Side-chain changes in a nanobody against 5-hydroxyisourate hydrolase

The nanobody covered a surface of 5-hydroxyisourate hydrolase formed by several strands and their adjoining loops. Leucines, a proline and a tyrosine offered nonpolar packing there, alongside exposed backbone groups and charged side chains. All structures were predictions, and effects on binding were estimated from the computed interfaces rather than measured.

Target sequence: MNDLRSPITTHVLDTALGCPAAGVPVTLYSVSGVDLDAGEPTWELLGKGTTNADGRVTDLIKPGSLSAGVHRIRFDTAVYFEQVETPEFFYPWAEIVFLVSETSAHYHVPLLLNPFGYSTYRGS

Starting nanobody: EVQLVESGGRLVRTGGSLRLSCAASGDVSSIVLMGWFRQAPGKEREVVAEIFPINGRAWHADFVKGRFTISRDNAKNTVYLQMNSLKPEDTAVYYCAAVSLTPFGVASRHWGQGTQVTVSS

Computed backbone of the complex, before any changes:
Amino acid sequence: MNDLRSPITTHVLDTALGCPAAGVPVTLYSVSGVDLDAGEPTWELLGKGTTNADGRVTDLIKPGSLSAGVHRIRFDTAVYFEQVETPEFFYPWAEIVFLVSETSAHYHVPLLLNPFGYSTYRGS
Amino acid sequence: EVQLVESGGRLVRTGGSLRLSCAASGDVSSIVLMGWFRQAPGKEREVVAEIFPINGRAWHADFVKGRFTISRDNAKNTVYLQMNSLKPEDTAVYYCAAVSLTPFGVASRHWGQGTQVTVSS
């Protein structure tokens, strides 16, 4: 049992350069309510990190702190593209909204990133 | 679809060496990352090493650095894990894994069936 890791993790891969995407700022939120006047969710900041040399963030939130509900993970992709001097890119950031239904589970939400496209999947 | 077949797991003595192989088939041109994970009894599956097929860049977990080496043969669509200086704590089922990304943007994780490595003291 690996109780020392964040229950939500990510891995950013640069599929154009064929390498991990190091230095990507990552921010995790959960829904905390709904603004009835605007008809929009309100978001609570749960944690932040920056991808390491392996393109991973493993300490976004504390072990055991996972709550059920809608979550959003944000990747500041322009910071990365500017860092690696990509001459042209389409995404200033990318956001992925996902559902947590089992608070004892681990959720791996990776980003496959290139300058003009990205994809995600539920990992291990 | 991508299919992965591992081979090479067996019983070895502490300090021994072993080479695992993983042959990929199916839509191999969609594979953007391949690697090895392991799962010991009572533990969660953990990444051991990964490699980008396009350029051969490889990364290894700290607990295996200097002992294990991932490599590839693109002509055979095969990755290898060379395991040296084996310890009893390396005993686990080793899984080949791949991440695919199709031209239509569909990303998926693929797993092999696993191969047992047992290191006796």

Residues were numbered sequentially along each chain, without an antibody numbering scheme. In the starting model, Phe52 of the binder's CDR2 loop lay against target Leu13, Gly18, Cys19 and Pro20, while binder Glu50 formed a salt bridge with target Arg56. The CDR3 loop covered target Leu112 and Tyr121. Each candidate was made from the incumbent, the best binder up to that point, and compared with it.

There was reason to expect that W59R+L101M weakened binding. Binder Trp59 had rested against target Asp54, and Leu101 against target Leu112, but the candidate could not be placed reliably. More flexible side chains may have packed less well, although neither change was tested alone.

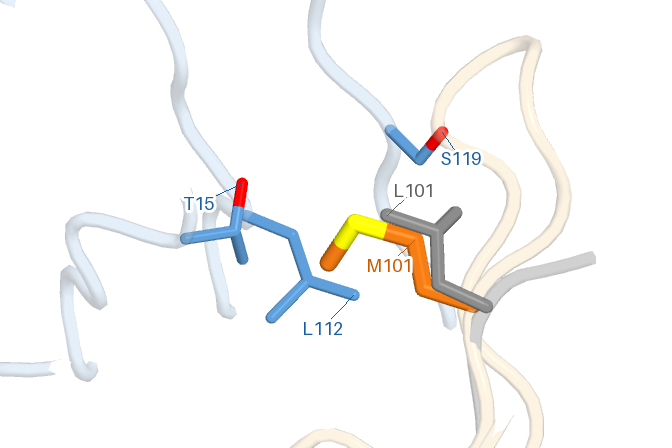
L101M is laid onto the earlier pose near target Thr15, Leu112 and Ser119, with the old side chain gray, the new one orange and target residues blue. Only one of the repeated predictions is pictured each time, with dashes for its possible hydrogen bonds; a bond that most other predictions lack is treated as absent in the text.

For A107D+R109W, predicted affinity fell relative to the incumbent. Both original residues had touched target Tyr121, and no dependable arrangement emerged without them. A carboxylate beside that ring, or the bulk of tryptophan, could have been responsible.

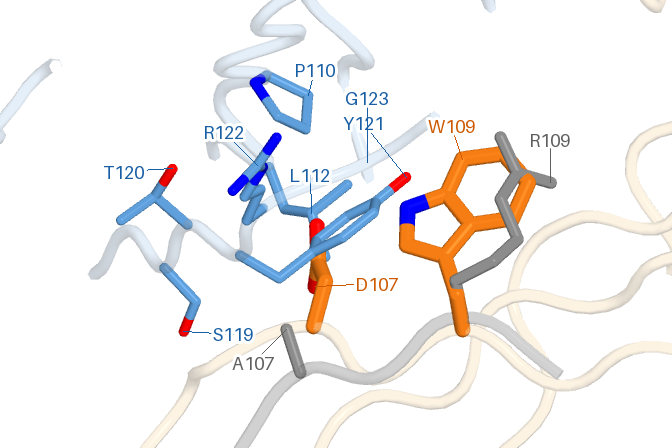
A107D+R109W is laid onto the earlier pose, with target Pro110, Leu112 and Ser119 through Gly123.

Under R109V alone, computed affinity moved downward. Binder Arg109 had lain against target Tyr121, whereas the new complex was uncertain. A short, branched valine perhaps lacked the reach to cover the ring.

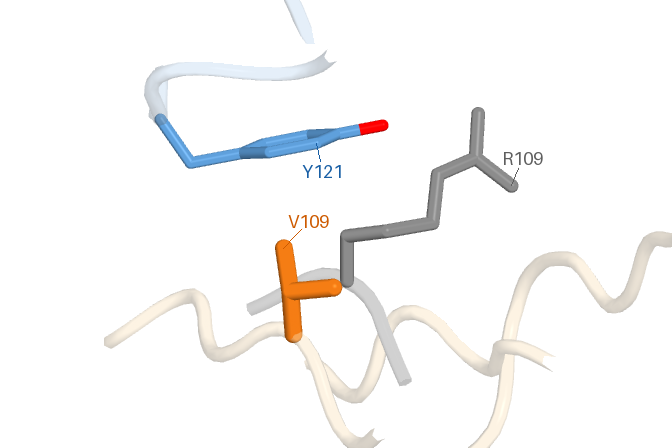
R109V is shown beside target Tyr121.

In the predictions, F52W+R57K appeared to compromise binding. Binder Phe52 had covered the patch around target Leu13, and Arg57 had leaned on target Cys19. The candidate's contacts were unresolved, so an oversized indole and a poorer fit by lysine both remained possible causes.

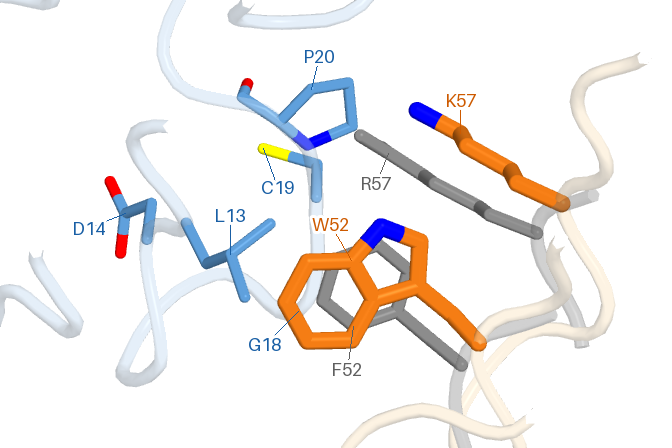
F52W+R57K is shown with target Leu13, Gly18, Cys19 and Pro20.

Against the incumbent, V99F+A107I ranked lower for predicted binding. Binder Val99 had fitted against target Leu112 and Tyr121, and Ala107 against the same tyrosine. No convincing pose was found, possibly because two larger side chains crowded a space suited to small ones.

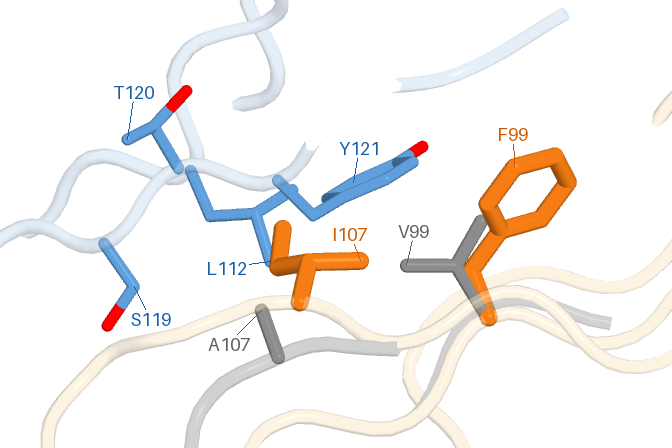
V99F+A107I is overlaid on the earlier pose near target Leu112 and Tyr121.

E50R+I54V+R57K was expected to make binding weaker. Binder Glu50 had paired with target Arg56, Ile54 had grazed target Gly18, and Arg57 had met target Cys19. The new geometry was unreliable, but placing one arginine opposite another was a plausible liability among the three changes.

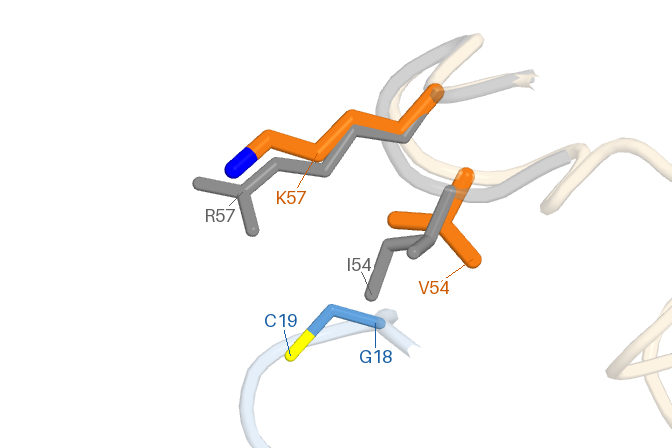
I54V+R57K is laid onto the earlier pose beside target Gly18 and Cys19.

For E50R+S100E+L101K, modelled affinity dropped. Besides reversing the charge facing target Arg56, the candidate put charges where binder Ser100 had brushed target Leu112 and Leu101 had packed against it. Its placement was uncertain, and either repulsion or the cost of burying charge might have contributed.

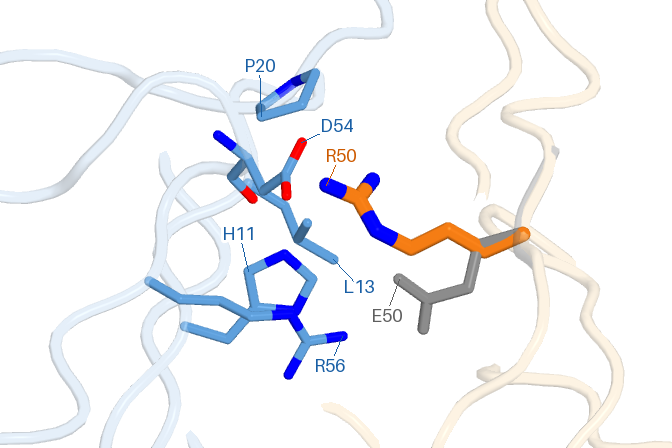
E50R is overlaid on the earlier pose near target His11, Asp54 and Arg56.

Under R57W+W59H, predicted affinity scarcely moved. The binder, however, adopted a different pose. Its Trp57 lay against target Arg74 and Trp93 instead of Cys19, while position 59 left target Asp54 to touch Pro25 and hydrogen-bond to Asp76. The tie therefore said little about how these side chains suited the original site, and the incumbent was retained.

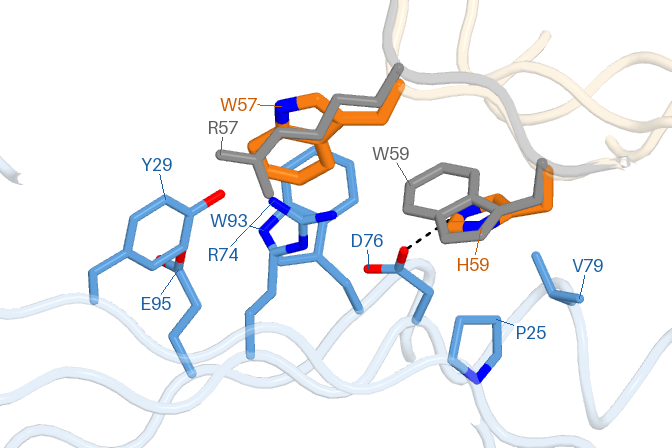
R57W+W59H is shown with the old binder laid onto the new pose, near target Pro25, Arg74, Asp76 and Trp93.

By computation, E50D appeared to impair binding. Binder Glu50 had bridged to target Arg56, but the aspartate variant gave no trustworthy complex. Because aspartate keeps the charge and is one methylene shorter, the result suggested that reach mattered here.

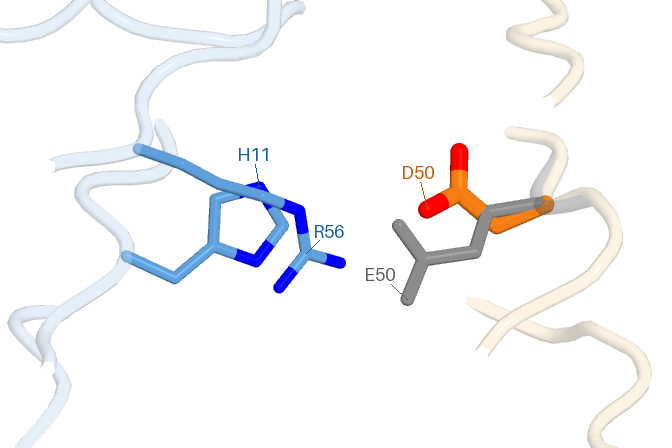
E50D is laid onto the earlier pose beside target His11 and Arg56.

I54K+R57Y+T102D ranked below the incumbent for modelled binding. Binder Ile54 had only skimmed target Gly18, Arg57 had contacted target Cys19, and Thr102 had lacked a consistent partner. With the new pose undetermined, the contacts did not identify a cause.

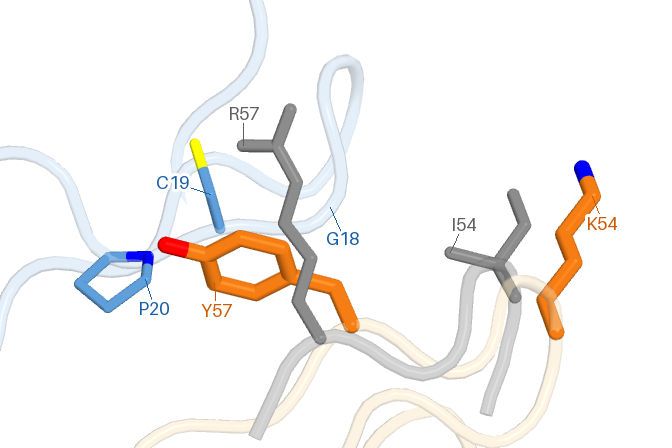
I54K+R57Y is shown with target Gly18, Cys19 and Pro20.

There were grounds to expect weaker binding from F104D+A107P. Binder Phe104 had made no persistent contact, while Ala107 had sat against target Tyr121. The candidate could not be positioned with confidence. Proline might have distorted CDR3, or the loop might have depended on its phenylalanine for shape.

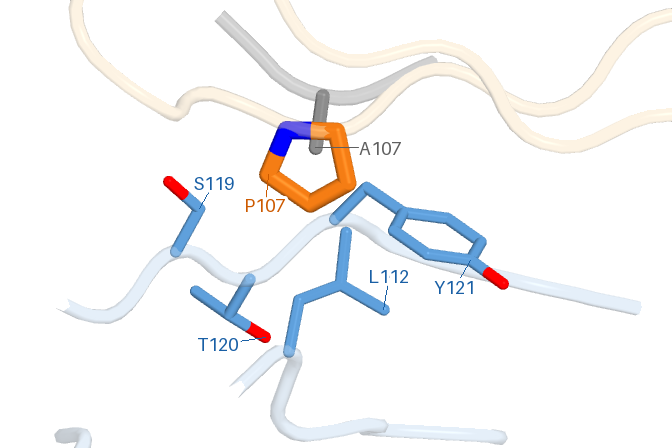
A107P is overlaid on the earlier pose near target Leu112 and Ser119 through Tyr121.

For N55Y, predicted affinity declined. Binder Asn55 had hydrogen-bonded to the backbone of target Leu17 and Gly18, and its replacement left the binding mode unclear. A bulky phenol probably could not reproduce the bonds of the compact amide.

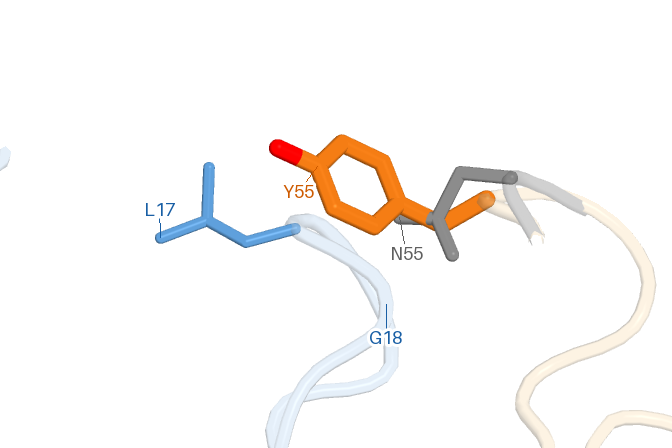
N55Y is laid onto the earlier pose beside target Leu17 and Gly18.

Under S100T+G105N, computed affinity moved sharply upward. Binder Asn105 kept the backbone hydrogen bond that glycine had made to target Ser119 and added a bond to the backbone of target Tyr118. Binder Thr100, like serine, only brushed target Leu112, while binder Trp111 gained a hydrogen bond to target Ser124. The new bonds may have helped, or the branched threonine may have steadied CDR3, but the two changes were not separated. Both were carried forward in the new incumbent.

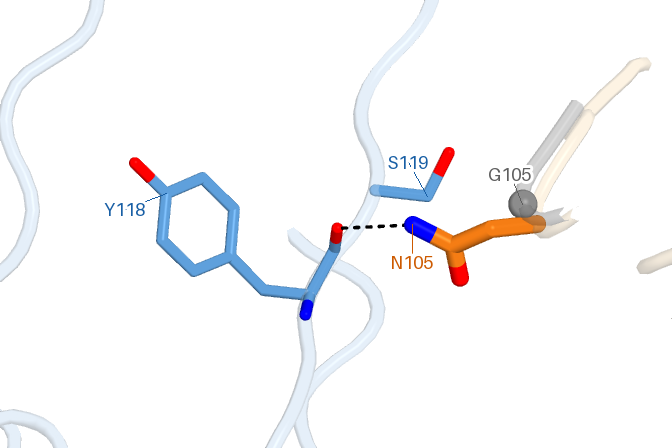
G105N is shown with target Tyr118 and Ser119.

In the models, E50D+L101F appeared to compromise binding severely. The changes affected the partners of target Arg56 and Leu112, and no credible pose remained. E50D had already been unfavorable alone, so any further penalty from phenylalanine was unknown.

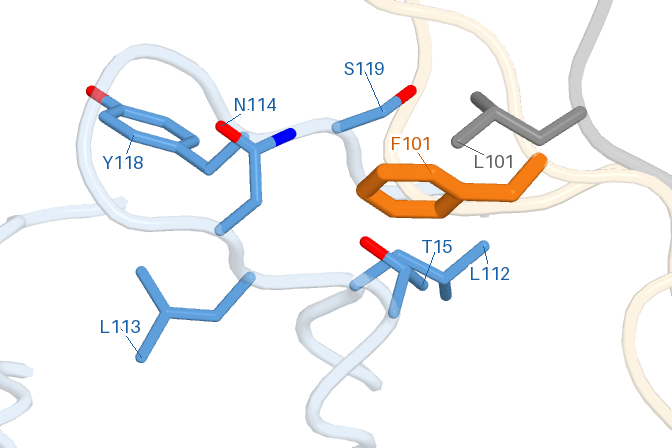
L101F is overlaid on the earlier pose near target Thr15, Leu112 and Tyr118.

Compared with the incumbent, F52M+N105G+R109E ranked higher for predicted binding, and all three changes were adopted. Binder Glu109 preserved the packing against target Tyr121, extended it to Gly123, and hydrogen-bonded to target Ser124, including its backbone. In the binder framework, Arg45 also bonded to that serine, and Glu44 gained contact with target Leu4.

There were losses as well. Binder Met52 kept target Leu13, Gly18 and Cys19 but missed Pro20, Gly105 held target Ser119 but not Tyr118, and Asn55 lost its bond to target Leu17. The gains around the end of the target chain plausibly outweighed these, though no change was isolated.

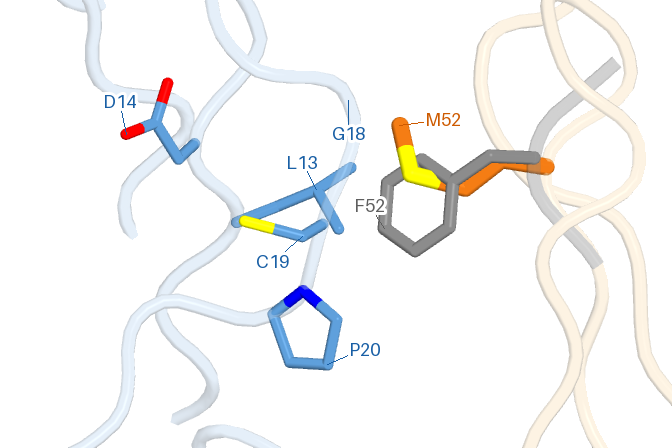
F52M is shown with target Leu13, Gly18, Cys19 and Pro20.

V28T was expected to leave binding about the same and was not kept. Neither side chain at this CDR1 position consistently reached the target. Binder Arg45 and Trp111 each lost a hydrogen bond to target Ser124, suggesting that those particular bonds were not decisive.

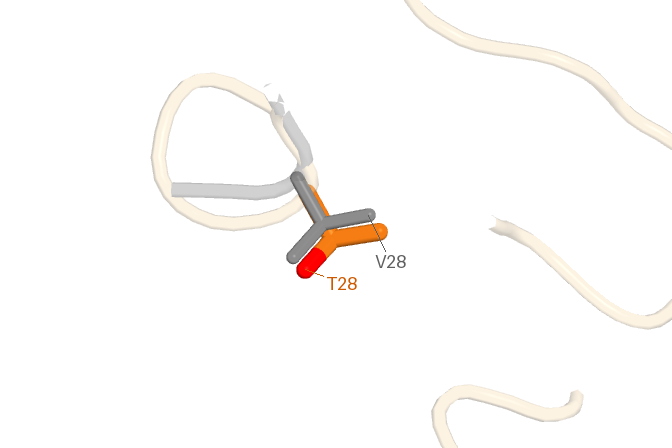
V28T is shown with no target residue close enough to draw.

For M52F, predicted affinity rose, and the candidate became the incumbent. The restored ring regained target Pro20 while keeping Leu13, Gly18 and Cys19, and binder Asn55 recovered its bond to the backbone of target Leu17. The gain came even though binder Trp59 lost contact with target Pro20 and binder Glu50 approached the like-charged target Asp54. This single change suggested that a flat phenyl ring fitted the patch better than methionine, and that F52M had earlier been carried along by its companions.

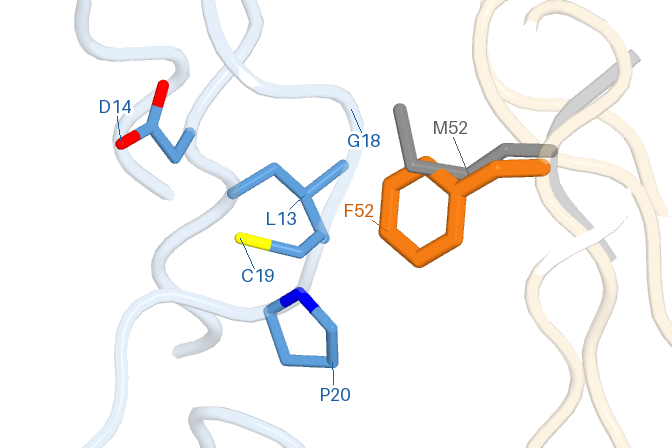
M52F is shown beside target Leu13, Gly18, Cys19 and Pro20.

That candidate was the best overall and ranked far above the start for predicted binding. After the reversions at positions 52 and 105, it differed from the start only by S100T+R109E.

Final nanobody: EVQLVESGGRLVRTGGSLRLSCAASGDVSSIVLMGWFRQAPGKEREVVAEIFPINGRAWHADFVKGRFTISRDNAKNTVYLQMNSLKPEDTAVYYCAAVTLTPFGVASEHWGQGTQVTVSS

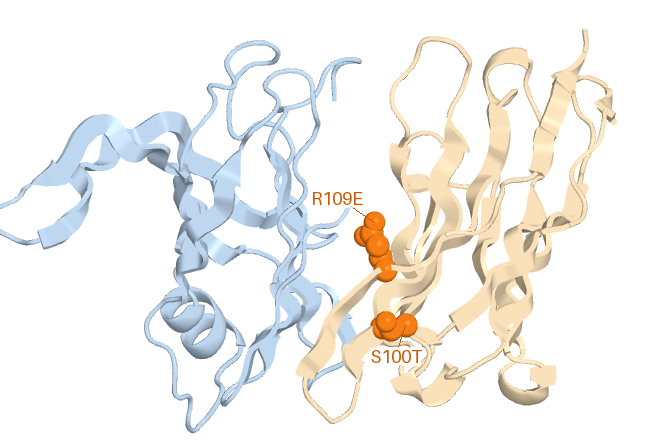
The final complex is shown with the target pale blue, the binder pale orange and the side chains changed by S100T+R109E as orange spheres.

In the binder's CDR2, the predictions favored a glutamate at position 50 long enough to reach target Arg56, a phenyl ring at 52 spanning target Leu13 and Pro20, and a small amide at 55 for the backbone of target Leu17 and Gly18. In CDR3, they favored keeping the aliphatic Val99, Leu101 and Ala107 over target Leu112 and Tyr121, with glycine sufficient at 105 for the backbone bond to target Ser119. The preferred binder combined Thr100, whose slight contact did not explain its role, with Glu109, which lay along target Tyr121 and hydrogen-bonded to both that residue and Ser124.

The clearest changes to avoid, each unfavorable alone in the predictions, were a shorter acid at binder position 50, methionine at 52, tyrosine at 55 and valine at 109. Charge reversal opposite target Arg56, and added bulk, charge or proline among binder positions 99, 101 and 107, were also disfavored, although that evidence came only from combined changes.